User: A glutamate on my target, a HEPN domain-containing protein from Acidobacteriota, sits amid lysine, leucine and tyrosine side chains from a 64-residue minibinder.

Target: MDRTQLQQLAELRVEDAEVLLAASRWAAAYYLLGYSIECALKACVAKQFRFSPYEVPDKKVVNDFYTHDLGTLLNLSGLKSEKERRARTDSAFEINWNIVKDWNETYRYYLGGTETDARGMYEAVTNSTSGVLPWLKTQW

Starting binder: MLKKVLKIILKSLKAFKDPKNSKFEKQEAYLEGKAKIEKLSKESGEDFTPIGVKVLDKLAKKYI

Model: That is the target's Glu94, on a helix that also presents Ile95 and Ile99. Every residue numbered above 64 here is the target's, and the rest are the binder's. The structures, and every verdict on stronger, weaker or unchanged binding, come from computation rather than measurement.

User: Is I9L with V55T something I'd regret ordering?

Model: No, predicted binding improves, and this mutant becomes the running best. In the binder's first helix, Leu9 rests against the target's Ile95 as isoleucine does. In the third, Val55 lies against Asn98 and Ile99, whereas threonine only grazes them. These contacts don't explain the gain, and neither replacement can take sole credit.

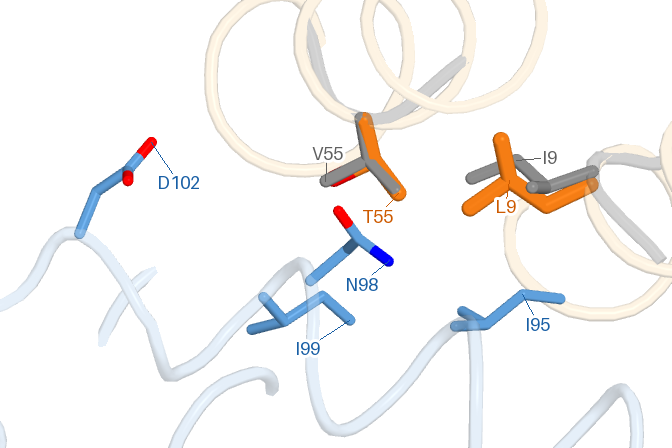
V55T and I9L near target Ile95, Asn98, Ile99 and Asp102, with old side chains gray, new ones orange and target residues blue. Only one of the repeated predictions is pictured each time, with dashes for its possible hydrogen bonds; the text follows the consensus of the predictions, so the two can differ.

User: Tell me plainly whether I8V with E28K helps or harms binding.

Model: It harms predicted binding badly. Neither position, in the first and second helices respectively, holds a lasting target contact before or after. The binder's Lys58 ends up near the like-charged Lys101, but the contacts offer little explanation for so large a loss.

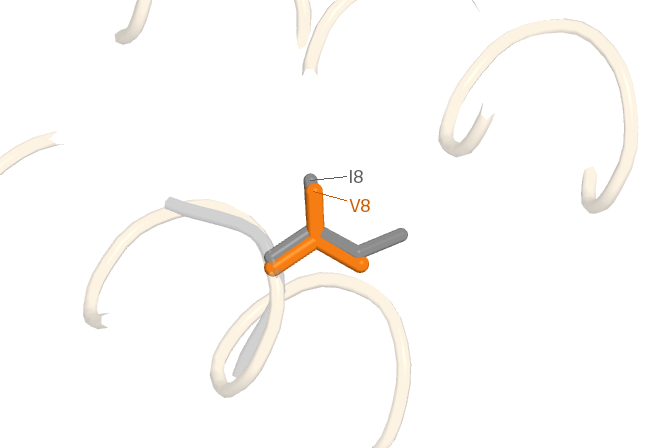
I8V, with no target residue close enough to draw.

User: L13A with I51M: keep or toss?

Model: Toss; modelled binding is far worse. Leu13, in the first helix, nestles against Ser91, Glu94 and Ile95, while alanine just brushes Ser91. In the loop, methionine keeps Ile51's contact with Ile99 but loses Gly120. Poorer packing at either spot could be responsible.

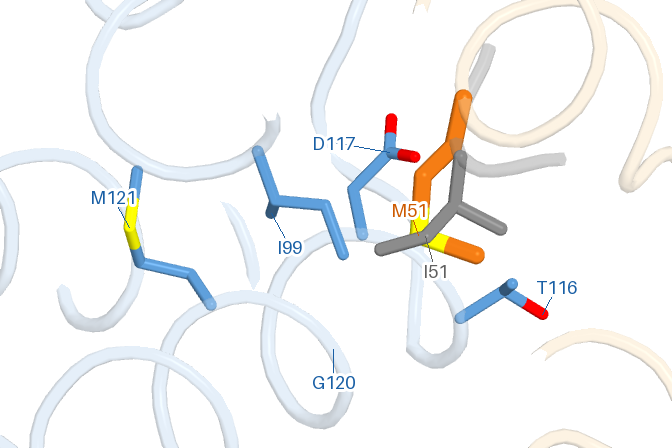
I51M beside target Ile99, Thr116, Asp117 and Gly120.

User: Would I regret ordering L2D with L6E?

Model: Probably; binding is predicted to weaken. Leu2, at the start of the first helix, leans on Arg119 and Gly120, and aspartate lets go of both. Position 6 skims Ile95 either way. Lost nonpolar contact and a charge beside that isoleucine are both plausible costs.

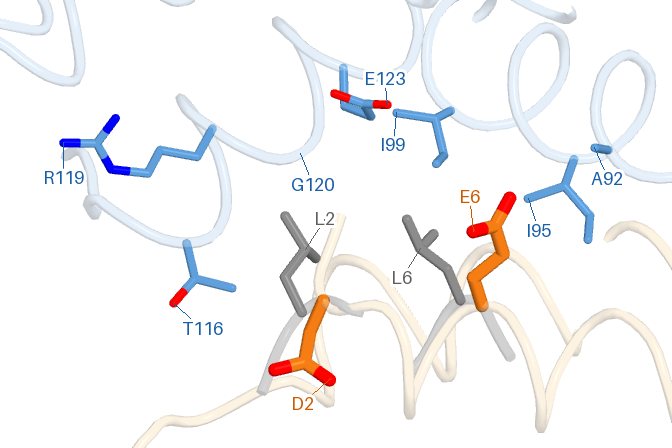
L2D and L6E near target Ile95, Ile99, Arg119 and Gly120.

User: Does I51E with K58D help or harm?

Model: It harms, severely, in the prediction. Loop residue 51 leaves Ile99 and Gly120 and puts a negative charge beside Asp117. In the third helix, Lys58 gives up a hydrogen bond to Asn98's backbone and a salt bridge to Asp102. Aspartate there pairs with Lys101 but also sits near Asp102, so repulsion probably contributes at both sites.

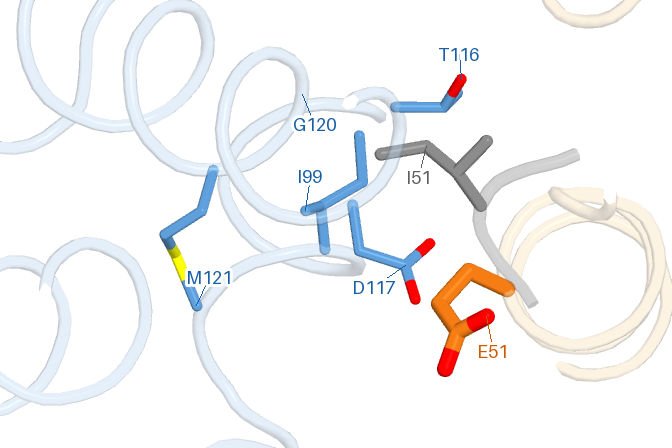
I51E beside target Ile99, Asp117 and Gly120.

User: Keep or toss L13Q with K58R?

Model: Toss; computed binding falls sharply. Gln13 stays against Ser91 and Ile95 and adds hydrogen bonds to Ser91's backbone and Glu94. Arg58 keeps the Asp102 salt bridge but loses the Asn98 bond and approaches the positive Lys101. New hydrogen bonds may not repay the cost of taking a polar group out of water.

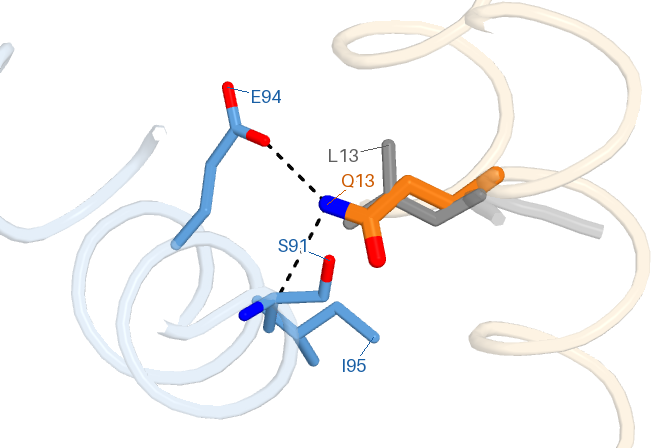
L13Q beside target Ser91, Glu94 and Ile95.

User: Is L6W with L13K an order I'd regret?

Model: Probably; expected binding is far worse. The mutant has no reliable placement on the target, so its contacts are unknown. Lysine would bring a charge where Leu13 meets Ile95, and tryptophan might crowd the spot where Leu6 skims Ile95, Ile99 and Glu123.

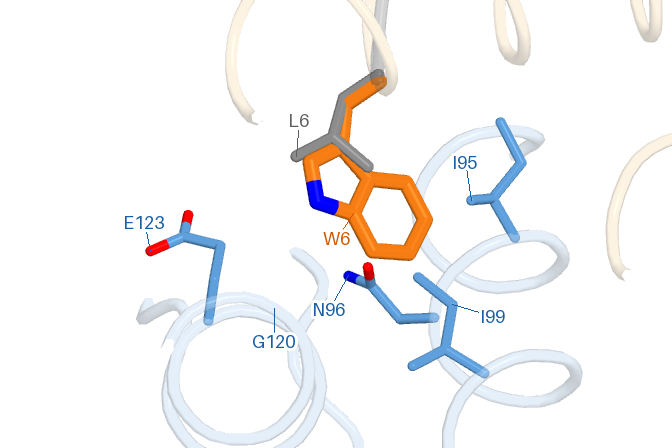
L6W laid onto the running best's pose, near target Ile95, Ile99 and Glu123.

User: Plainly, does L10F with L59F help or harm?

Model: It harms predicted binding greatly. In the first helix, Phe10 adds Ala92 to leucine's contacts with Ser91 and Ile95. In the third, Phe59 reaches beyond Glu94 to Ile95 and Asn98. However, the binder's Lys58 loses its Asn98 bond and Lys62 its salt bridge to Glu84, suggesting that the extra bulk disturbs the fit nearby.

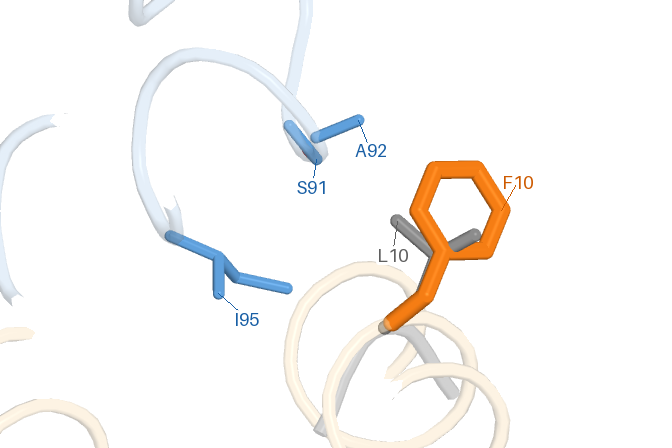
L10F beside target Ser91, Ala92 and Ile95.

User: L31K with P50N: keep or toss?

Model: Keep; modelled binding improves, and both join I9L and V55T in the running best. Loop residue Pro50 hardly reaches Asp117, whereas asparagine lies against it and donates a hydrogen bond, which proline cannot do. The binder's Ile51 also settles onto Asp117. Position 31, in the second helix, stays off the target, so the loop is the likelier cause, though the replacements aren't tested separately.

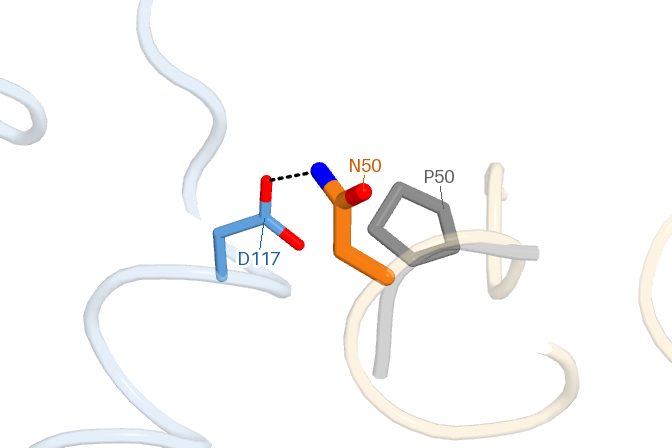
P50N beside target Asp117.

User: Would I regret L10E with K17E?

Model: Not really; predicted binding is about the same, and the running best stands. Position 10 keeps Ser91 but loses Ile95. Lys17, also in the first helix, gives up its Glu94 salt bridge and hydrogen bonds to Ser91 and Ala87's backbone. The contacts don't explain why such losses are tolerated.

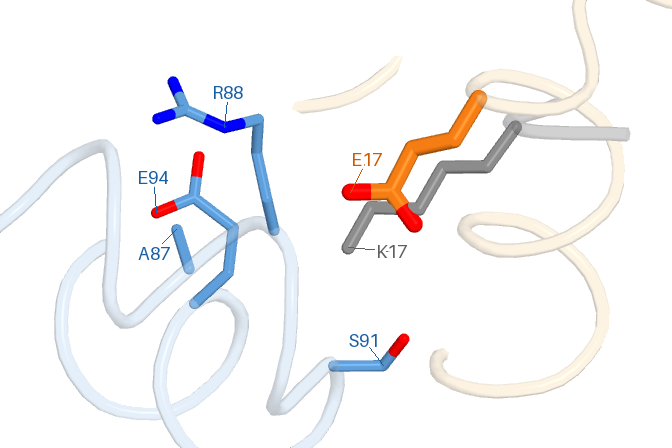
K17E near target Ala87, Arg88, Ser91 and Glu94.

User: Tell me whether L6V with E46T helps or harms.

Model: It harms computed binding. Val6 retains only the faint Ile95 contact, dropping those with Ile99 and Glu123. In the loop, threonine touches Thr116 but lacks Glu46's hydrogen bond to it. Shorter reach may matter at either position.

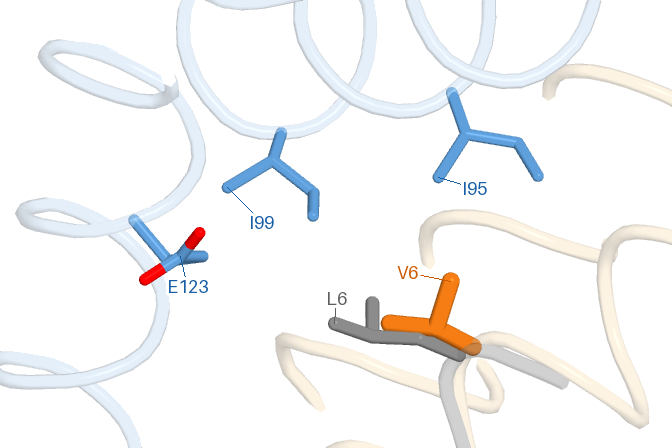
L6V near target Ile95, Ile99 and Glu123.

User: Do I keep or toss E46D with D47R?

Model: Toss; binding is expected to worsen. Asp46 still hydrogen-bonds to Thr116 and adds Thr114, while position 47 stays at the fringe of the interface. The binder's Asn50 loses its bond to Asp117, so the pair may unsettle the loop.

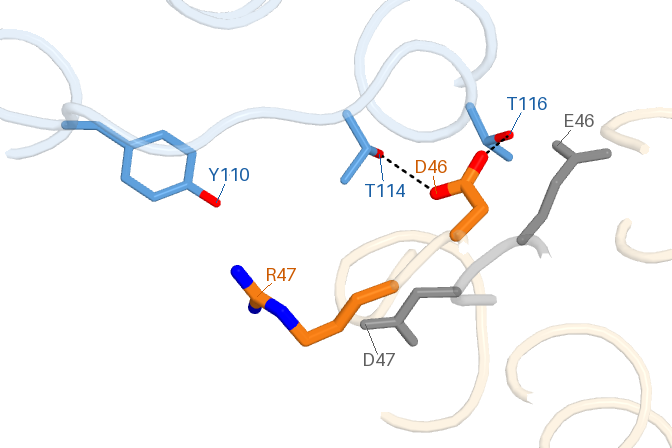
E46D and D47R near target Tyr110, Thr114 and Thr116.

User: Would ordering L13I with Y63Q be a mistake?

Model: Probably; predicted binding gets worse. Ile13 keeps Glu94 but loses Ser91 and Ile95, perhaps because it branches closer to the backbone than leucine. In the third helix, Gln63 preserves the hydrogen bond to Glu94 without the packing that tyrosine supplies.

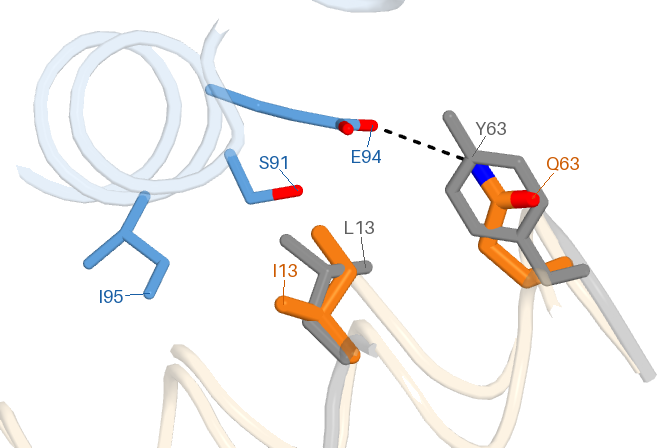
L13I and Y63Q beside target Ser91, Glu94 and Ile95.

User: Is L13Q with F48Y a help or a harm?

Model: A large harm to modelled binding. No dependable bound arrangement emerges, so new contacts can't be read. Both replacements add polarity at packing sites, Leu13's by Ile95 and loop residue Phe48's on Thr116. Glutamine at 13 fares poorly again, though again with a partner.

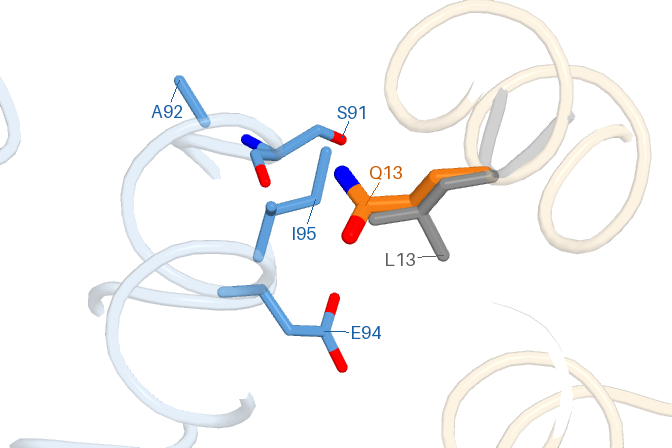
L13Q laid onto the running best's pose, near target Ser91, Glu94 and Ile95.

User: L9I with E25Q: keep or toss?

Model: Either; predicted binding is essentially unaffected, so the running best keeps Leu9 and Glu25. Leucine and isoleucine both cover Ile95 from position 9, and position 25, in the second helix, has no lasting target contact. Either nonpolar shape seems to serve at 9.

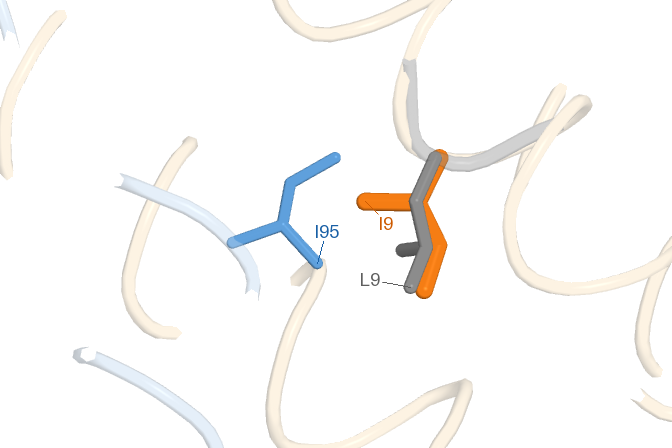
L9I beside target Ile95.

User: Is K17E with E46D something I'd regret?

Model: Probably; computed binding drops steeply. The mutant's position on the target is uncertain. Glutamate would reverse the charge that Lys17 offers Glu94, and aspartate shortens the side chain reaching Thr116. Each replacement appears earlier in a less damaging pair, so the effects seem to depend on context.

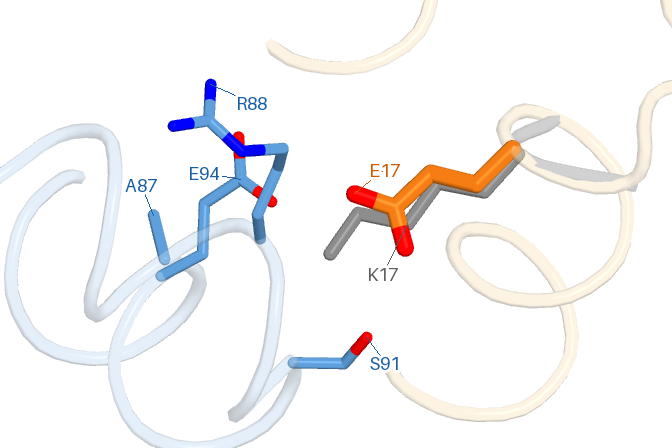
K17E laid onto the running best's pose, near target Ala87, Ser91 and Glu94.

User: Does D47H with T55Y help or harm binding?

Model: It harms it greatly, by prediction. His47 remains marginal, brushing Thr114. Unlike the lightly touching threonine, Tyr55 presses on Asn98, Ile99 and Asp102 and hydrogen-bonds to the last. Meanwhile the binder's Asn50 loses Asp117 and Ile51 loses Ile99, so the large ring may displace the loop.

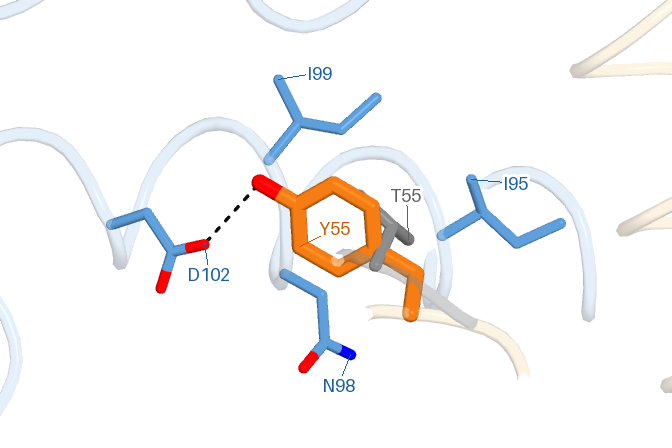
T55Y beside target Ile95, Asn98, Ile99 and Asp102.

User: Keep or toss L59H with K62H?

Model: Toss; expected binding is much weaker. His59 adds Ile95 and Asn98 to leucine's Glu94 contact, but His62 disengages, giving up lysine's salt bridges to Glu84 and Glu94. Lys58 also loses its Asn98 bond. Histidine, shorter and mostly neutral, is probably a poor substitute between those acids.

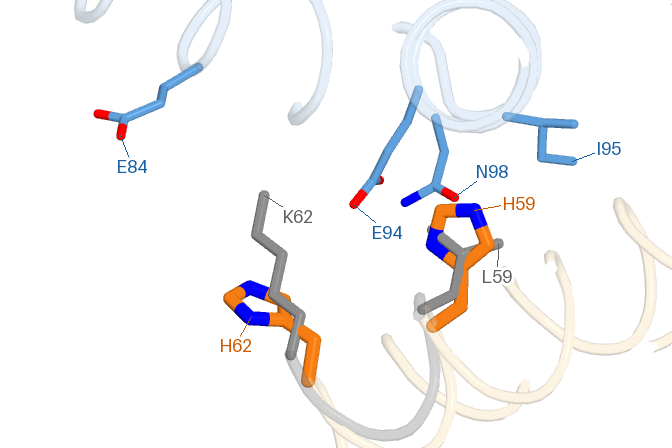
L59H and K62H near target Glu84, Glu94, Ile95 and Asn98.

User: Would I regret ordering K17Y with K58Q?

Model: Probably; predicted binding is far worse. The complex is too uncertain to assign contacts. Lys17 pairs with Glu94 and Lys58 with Asp102 in the running best, and neutral side chains cannot form those salt bridges, which may loosen both helices' hold.

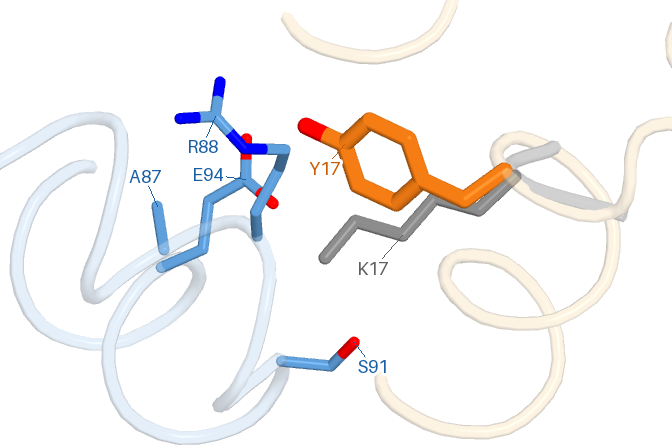
K17Y laid onto the running best's pose, near target Ala87, Ser91 and Glu94.

User: Which design is best overall?

Model: The one carrying I9L, L31K, P50N and V55T. It is predicted to bind far better than the start, with a confidently modelled interface.

Final binder: MLKKVLKILLKSLKAFKDPKNSKFEKQEAYKEGKAKIEKLSKESGEDFTNIGVKTLDKLAKKYI

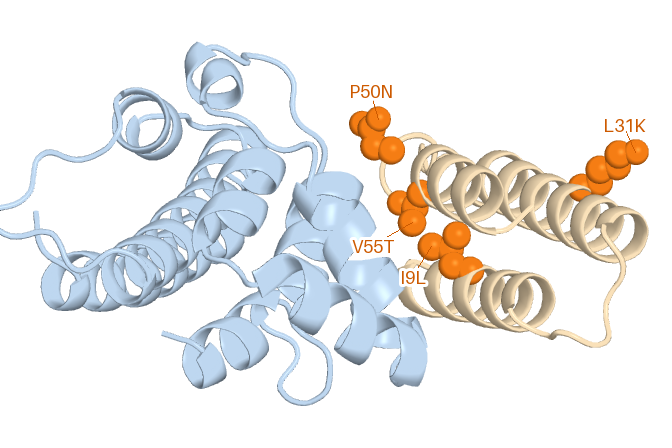
The whole final complex, target pale blue and binder pale orange, with side chains that differ from the start as orange spheres.

User: What does this target want from a binder?

Model: Replacements come in pairs, so preferences at single positions are inferences. The predictions favor nonpolar cover for the target's Ile95 from binder positions 9, 10 and 13. Every mutant that replaces Leu13 fares worse, while 9 takes leucine or isoleucine and 10 tolerates glutamate in one pairing. Leu2 extends the nonpolar contact to Arg119 and Gly120, and Leu6 seems worth keeping.

Around the target's Glu84, Glu94 and Asp102, they favor Lys58 and Lys62, with Leu59 and Tyr63 against Glu94; the case for Lys17 is mixed. In the loop, they favor Glu46 and Phe48 on Thr116, a hydrogen-bond donor such as Asn50 for Asp117, and nonpolar Ile51 against Ile99 and Gly120.

They disfavor acids at 51 and 58 and bulky rings at 10, 55 and 59, where added contacts come alongside the loss of existing ones.